# Side-chain requirements of a minibinder against an RNA 2',3'-cyclic phosphodiesterase

A binder at this site must cover exposed hydrophobic side chains while accommodating the charged and polar groups among them. The surface belongs to an RNA 2',3'-cyclic phosphodiesterase from Bacteria candidate phyla, and combines a helical stretch with neighbouring strands that carry arginines and lysines alongside nonpolar residues. All structures and binding effects described here are computational predictions, with no experimental measurement behind them.

Target sequence, possibly a single domain of the protein: MSYFLGFFPDQKANYKIRKVVGEVGRIFRDFDIPVRWVKPETFHISLYILGDHFNIIQRFLLSRKIQRISFEPFTISLGKIKLGISRKYKELVYLDINEGGEELRELLHIVRKEIPGKDSSTFVPHLTIGRVSKDLSEEEYRNLVKDIHNISKSLNIEEISFTVNEMYLVKSKQGVYSLVMKFDAKSNMLS

Starting 63-residue minibinder: MTEEEIEDKHFKDFMEIVRKHGDDNGYTDEMEKEFKELVKKYKPLSDFAVKQIKLLMKVAKNL

This is the structural model for those sequences.
Amino acid sequence: MSYFLGFFPDQKANYKIRKVVGEVGRIFRDFDIPVRWVKPETFHISLYILGDHFNIIQRFLLSRKIQRISFEPFTISLGKIKLGISRKYKELVYLDINEGGEELRELLHIVRKEIPGKDSSTFVPHLTIGRVSKDLSEEEYRNLVKDIHNISKSLNIEEISFTVNEMYLVKSKQGVYSLVMKFDAKSNMLS
Amino acid sequence: MTEEEIEDKHFKDFMEIVRKHGDDNGYTDEMEKEFKELVKKYKPLSDFAVKQIKLLMKVAKNL
């Protein structure tokens, strides 16, 4: 069981992401390369990893801290399809972020101040769509990247956007997500 | 209803009461009244949920 703070695309964006996954999936099938594709109901952008175990008291204390965080709504637009997010995670198939990355980094800075000592890793905002389930040869990797780059250019992925106006505390257990808490953005509603 | 399903729901209900009353007021009689109503809500549904709500009330009161 792991806990994180994150954001989910709306239904319209989710549908468009599923179509992108369909197109990318053809590339991996053509190379006979197995991929564990992400279930559409779990498409998300992770902001901050909180750890593996929280009892009910720890969740209460944590949720109180997060409830004090104020943030304005902002738009995320998705970016290019990528394979490999780092040398350590070469198996990750994901969409990078075209717009909203700066807002995500600003919010992460605030969250780290409120909840220090958790995840201090380099933040690379992204939306994971799958994980390659075999070791790739250098040739396989280069050929996949080339085809992924080409199809990414043709799909207008940057038109896929959604508003972040809710942040979630998510519990993940073997790919099953539970939305433990919802935290609304600072409203632009009438006072 | 499983313990996980009940835990998530009663925890959300508890935290909504916390949010409604805010940090600045501390643990008020009004807040405690709402928590007691939450205990009554879960009493026919889950002994586990009641136990956890009462535990969270004790923690909140001592903050």

In the starting complex, the binder's first helix lies across target helical residues I56, R59, F60, S63 and R64 and reaches strand residues K171, L179, V180 and M181. Its third helix meets target I56, I57 and F60. Each step makes one mutation in the incumbent, the best design so far, and is judged against it.

## The first helix and target F60

Step 1 introduces H10A, and predicted affinity rises. Neither the histidine nor the alanine holds a steady contact with the target. Elsewhere, binder M15 gains a backbone hydrogen bond to target Q67 and binder R19 settles against the same glutamine, while binder E7 loses its salt bridge to target R59. Alanine favors helices, so the benefit may be indirect, through the stability or seating of the first helix. The H10A design becomes the incumbent.

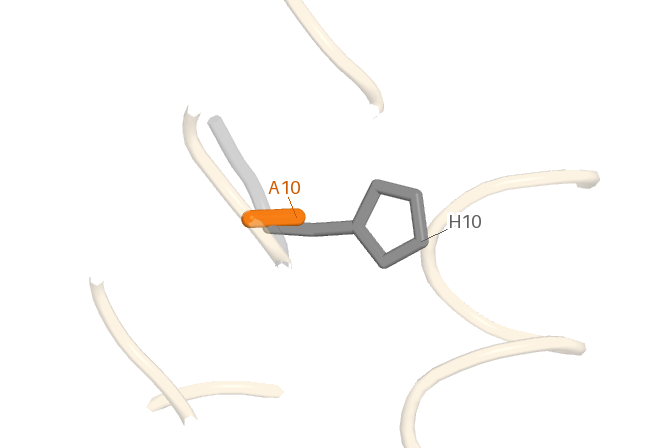
H10A, with the old side chain in gray and the new one in orange; target residues, blue in the close-ups, are too distant to be drawn here. Throughout, dashed lines are the polar contacts of just the one model drawn; the text counts only contacts that most of the models share.

With F14I in step 2, the design is less likely to bind, by the model. The phenylalanine rests against target F60, whereas the isoleucine only grazes target I56. New contacts form at binder E4 and E7, but binder F11 leaves target I56 and binder K12 loses its hold on target L179 and V180. A shorter, branched side chain apparently cannot replace the ring against F60, and F14 is retained.

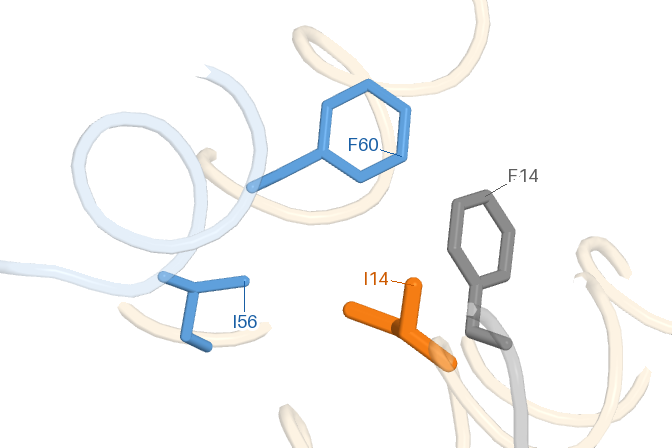
F14I, shown with target I56 and F60.

Step 3 tests V18L, and predicted affinity falls. The valine sits at the margin of target F60, R64 and Q67, and the longer leucine makes fuller contact with F60 and R64. However, binder M15 loses target R64, and binder K12 again separates from the strand. The extra bulk may displace its neighbours, so the incumbent keeps valine.

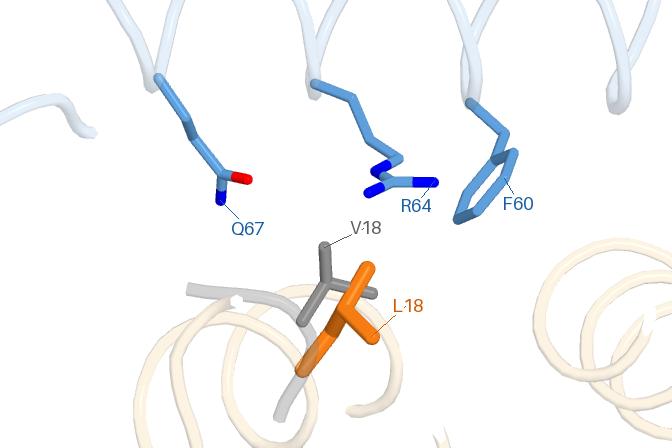
V18L, shown with target F60, R64 and Q67.

M15F, in step 4, makes the design far more likely to bind, by the model. The methionine lies between the target's helix and strand, touching F60, S63, R64 and M181. Phenylalanine keeps these partners and packs against target Q67 in place of the earlier backbone hydrogen bond. Around it, binder K12 reaches target M181, V18 closes on target F60 and R19 hydrogen bonds to target Q67, although binder L63 loses F60. A broad, rigid ring probably fills this largely nonpolar space better than a flexible chain does. M15F is carried forward.

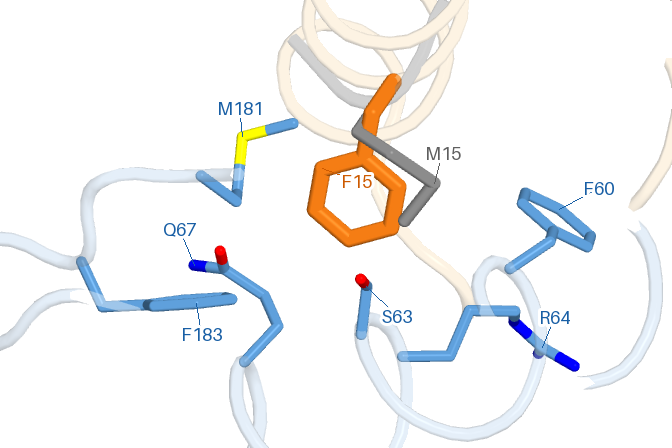
M15F, shown with target F60, S63, R64, Q67, M181 and F183.

## The first helix and the target strands

Step 5 makes E16R, and predicted affinity falls sharply. The glutamate has only a glancing contact with target M181, and the model cannot place the arginine variant on the target with confidence. That small contact does not explain so large a loss. Reversing a charge near a lysine- and arginine-rich surface is one possible cause, and E16 stays.

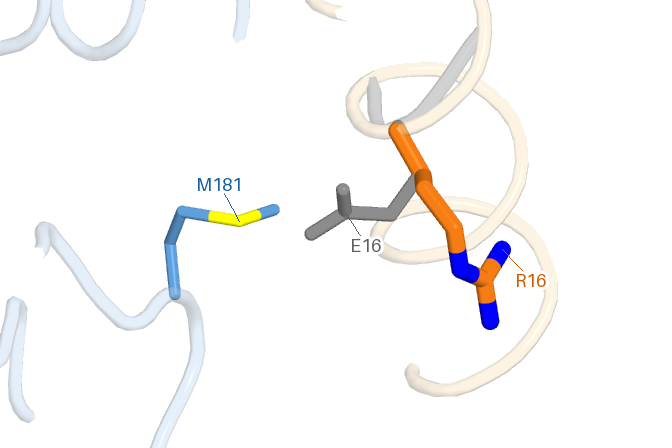
E16R laid onto the earlier design's pose, with target M181.

K12M in step 6 leaves predicted affinity essentially unchanged. The lysine hydrogen bonds to the backbone of target L179 and lies along V180 and M181. Methionine gives up the hydrogen bond but preserves the packing, which suggests that a long aliphatic chain supplies much of what this position needs. With no clear gain, the incumbent keeps K12.

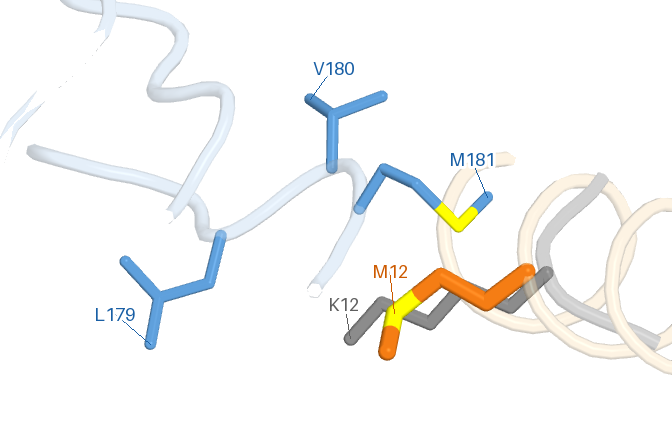
K12M, shown with target L179, V180 and M181.

After D8T in step 7, the design is much less likely to bind, by the model. In the incumbent, the aspartate forms a salt bridge with target K171, while the threonine variant has no reliable docked arrangement. Threonine is neutral and less suited to a helix, so lost charge pairing, weaker local structure or both could be responsible. D8 is retained.

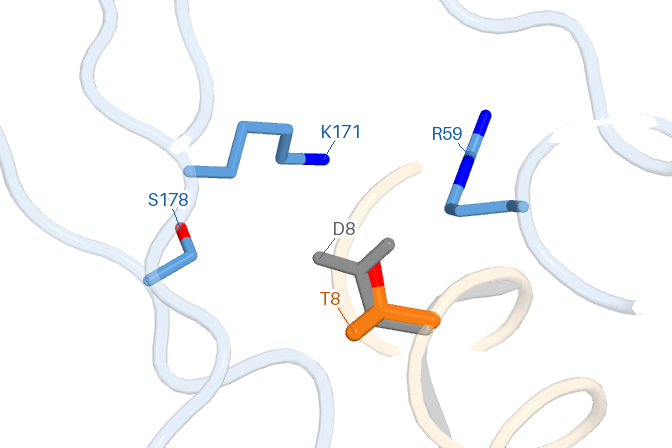
D8T laid onto the earlier design's pose, with target R59, K171 and S178.

Step 8 brings R19F and a steep fall in predicted affinity. The arginine links the target's helix and strand, lying against Q67 and hydrogen bonding to both that residue and the backbone of K182. With phenylalanine, the placement of the binder becomes uncertain. The ring cannot donate these hydrogen bonds, which plausibly accounts for the loss, and the arginine remains.

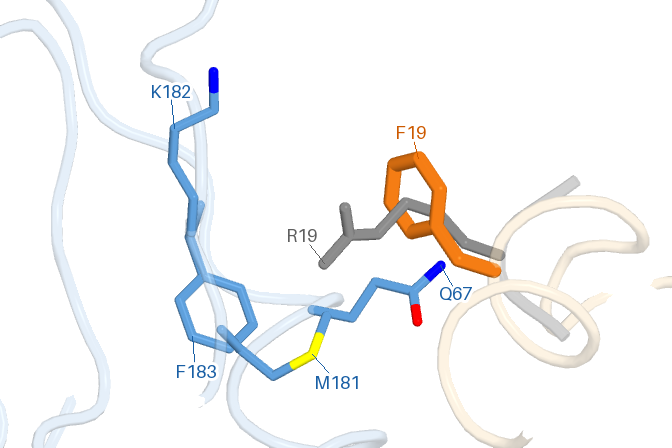
R19F, shown with target Q67, M181, K182 and F183.

## The aromatic contact at target F60

In step 9, F14H makes binding far less likely, by the model. The phenylalanine's contact with target F60 gives way to a complex that cannot be modelled with confidence. Histidine is aromatic, but smaller and more polar. Together with the isoleucine result, this suggests that the position needs a side chain that is both large and nonpolar. F14 stays in the incumbent.

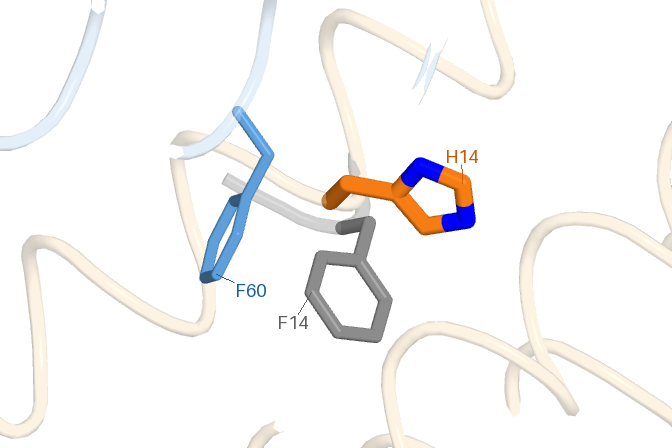
F14H laid onto the earlier design's pose, with target F60.

## The loop and the third helix

Step 10 introduces D23V in the loop after the first helix, and predicted affinity rises. The aspartate's salt bridge to target R64 is replaced by a backbone hydrogen bond to that arginine, and the valine packs against target Q67. Next door, binder D24 gains a salt bridge to target R68. The loop seems to benefit from dividing the work, with one residue packing and the next pairing charges. D23V joins the incumbent.

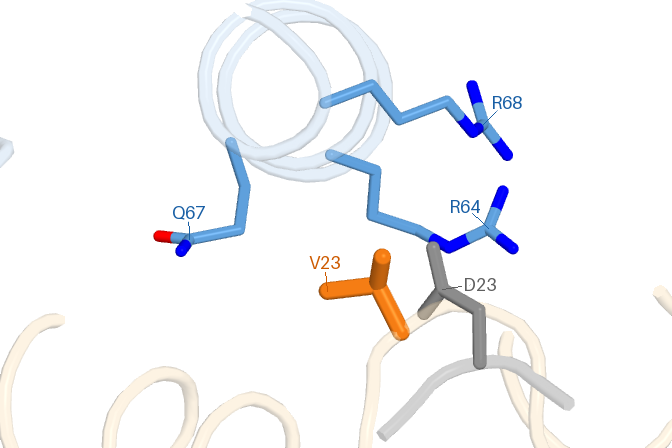
D23V, shown with target R64, Q67 and R68.

Predicted affinity falls markedly with D24P in step 11. The aspartate pairs with target R64 and R68, whereas the proline makes no lasting contact. Binder V23 also loses R64 and Q67, and binder A60 leaves target F60, although a salt bridge appears between binder D8 and target R59. Proline both removes the charge and constrains the backbone, and either could pull the loop away. D24 is kept.

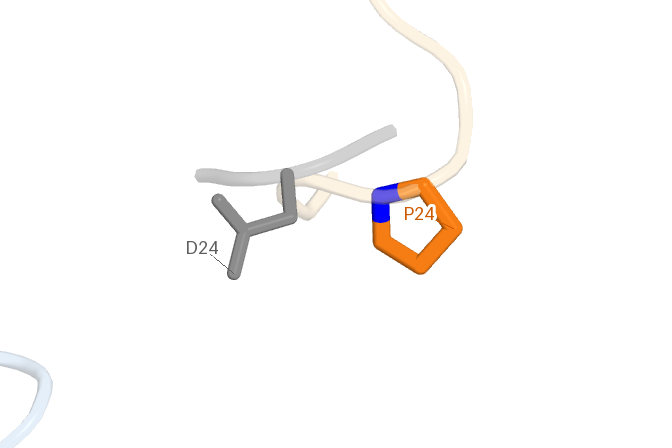
D24P, with the old binder laid onto the new pose and no target residue near enough to be drawn.

Step 12 tests Q52N in the third helix, and the design is about as likely to bind as before, by the model. Both amide side chains rest against target I56, so this contact appears to tolerate a shorter chain. The incumbent retains glutamine.

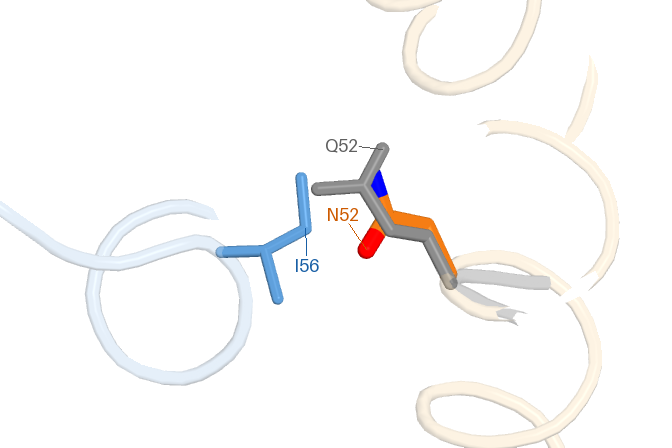
Q52N, shown with target I56.

V23L, in step 13, lowers predicted affinity. Leucine keeps the valine's backbone hydrogen bond to target R64 and its contact with Q67, and adds packing against R64. Binder D8 also gains a salt bridge to target R59. These contacts do not explain the decline, though the compact valine may better suit the shape of the loop. V23 remains.

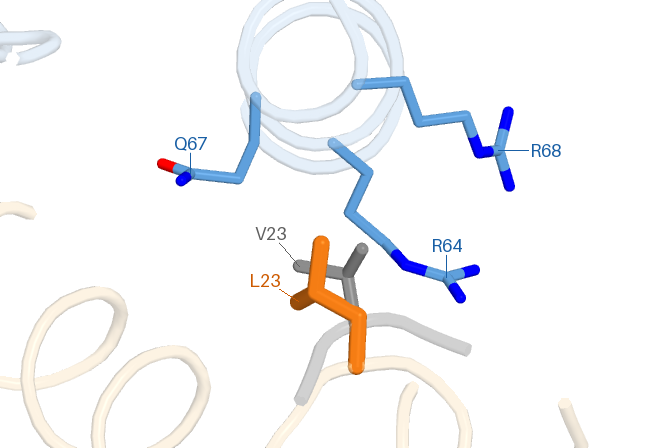
V23L, shown with target R64, Q67 and R68.

Step 14 makes A60V near the end of the third helix, with no appreciable change in predicted affinity. Alanine and valine both touch target F60, and in the variant binder F15 also reaches target F183. There seems to be room for a slightly larger side chain but little reward for it, and alanine stays.

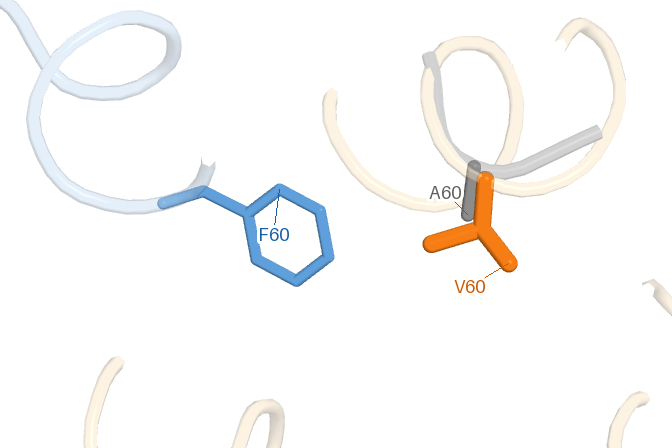
Binder mutation A60V, shown with target F60.

## Both helices around target F60

With F15M in step 15, the design is far less likely to bind, by the model. The restored methionine touches the same target residues as the phenylalanine (F60, S63, R64 and M181) and adds a backbone hydrogen bond to Q67, while binder V23 gains target R68. Yet the contacts that arrived in step 4 disappear: binder K12 with target M181, V18 with target F60, and the hydrogen bond from R19 to target Q67. This reversal supports the inference that the ring helps seat its neighbours, and F15 is retained.

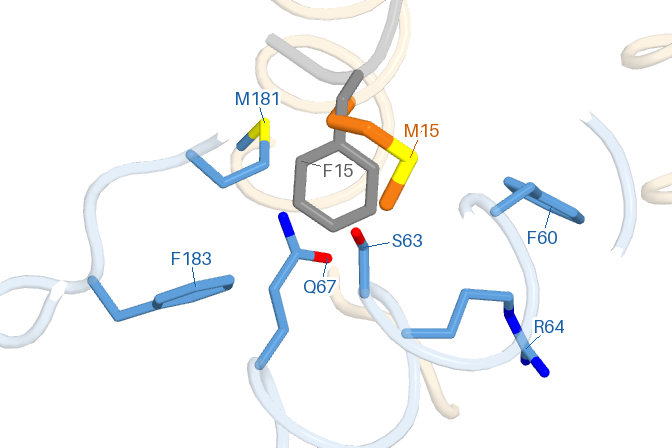
F15M, shown with target F60, S63, R64, Q67, M181 and F183.

Step 16 introduces A60P, and predicted affinity falls heavily. The alanine lies against target F60, but the proline variant yields no dependable binding geometry. Because valine is tolerated here, size is an unlikely cause. Proline lacks the backbone NH needed for helical hydrogen bonding and probably distorts the end of the third helix. The incumbent is unchanged.

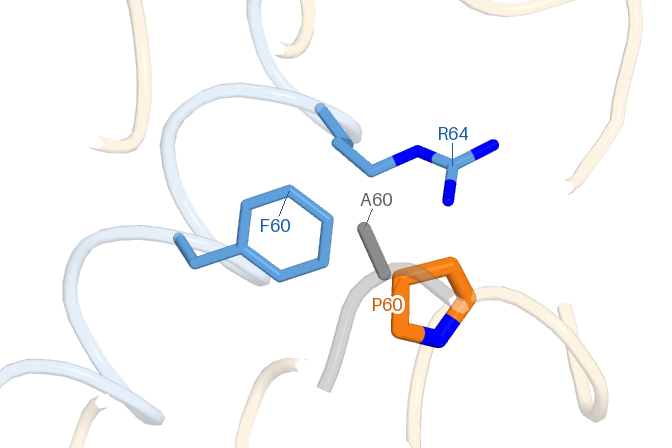
Binder mutation A60P, shown with target F60 and R64.

## The complete interface

The best design combines H10A, M15F and D23V. Its interface is modelled with confidence, and its predicted affinity is far above that of the starting binder.

Final sequence: MTEEEIEDKAFKDFFEIVRKHGVDNGYTDEMEKEFKELVKKYKPLSDFAVKQIKLLMKVAKNL

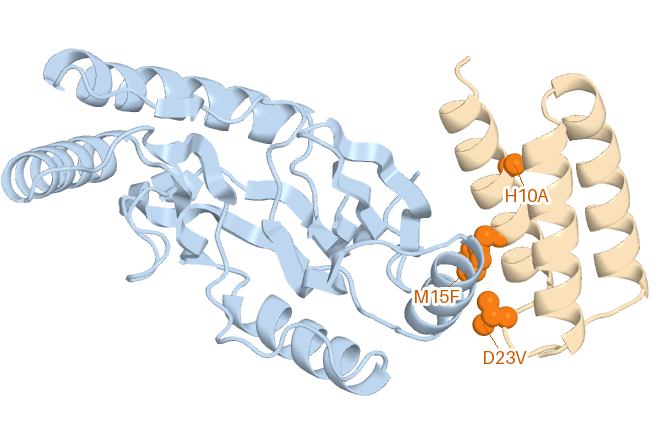
The final complex, with the target in pale blue, the binder in pale orange and the side chains that differ from the start as orange spheres.

The predictions favor a nonpolar core around target F60, with phenylalanine at binder position 14 against that ring, phenylalanine at 15 reaching across to target M181, and a compact valine at 18. Binder F11, L55, L56, V59 and L63 extend the hydrophobic cover, although their importance is untested. Position 12 accepts either lysine or methionine along the strand, 52 accepts either amide, and 60 accepts alanine or valine. Away from the contact surface, alanine is preferred to histidine at 10.

At the rim, the predictions favor polar partners matched to the target: aspartate at binder position 8 for target K171, arginine at 19 for target Q67 and the K182 backbone, and aspartate at 24 for target R64 and R68, preceded by valine at 23. They disfavor removing these charges, reversing the charge at 16, replacing either phenylalanine at 14 or 15 with a smaller side chain, enlarging 18 or 23 to leucine, and placing proline at 24 or 60.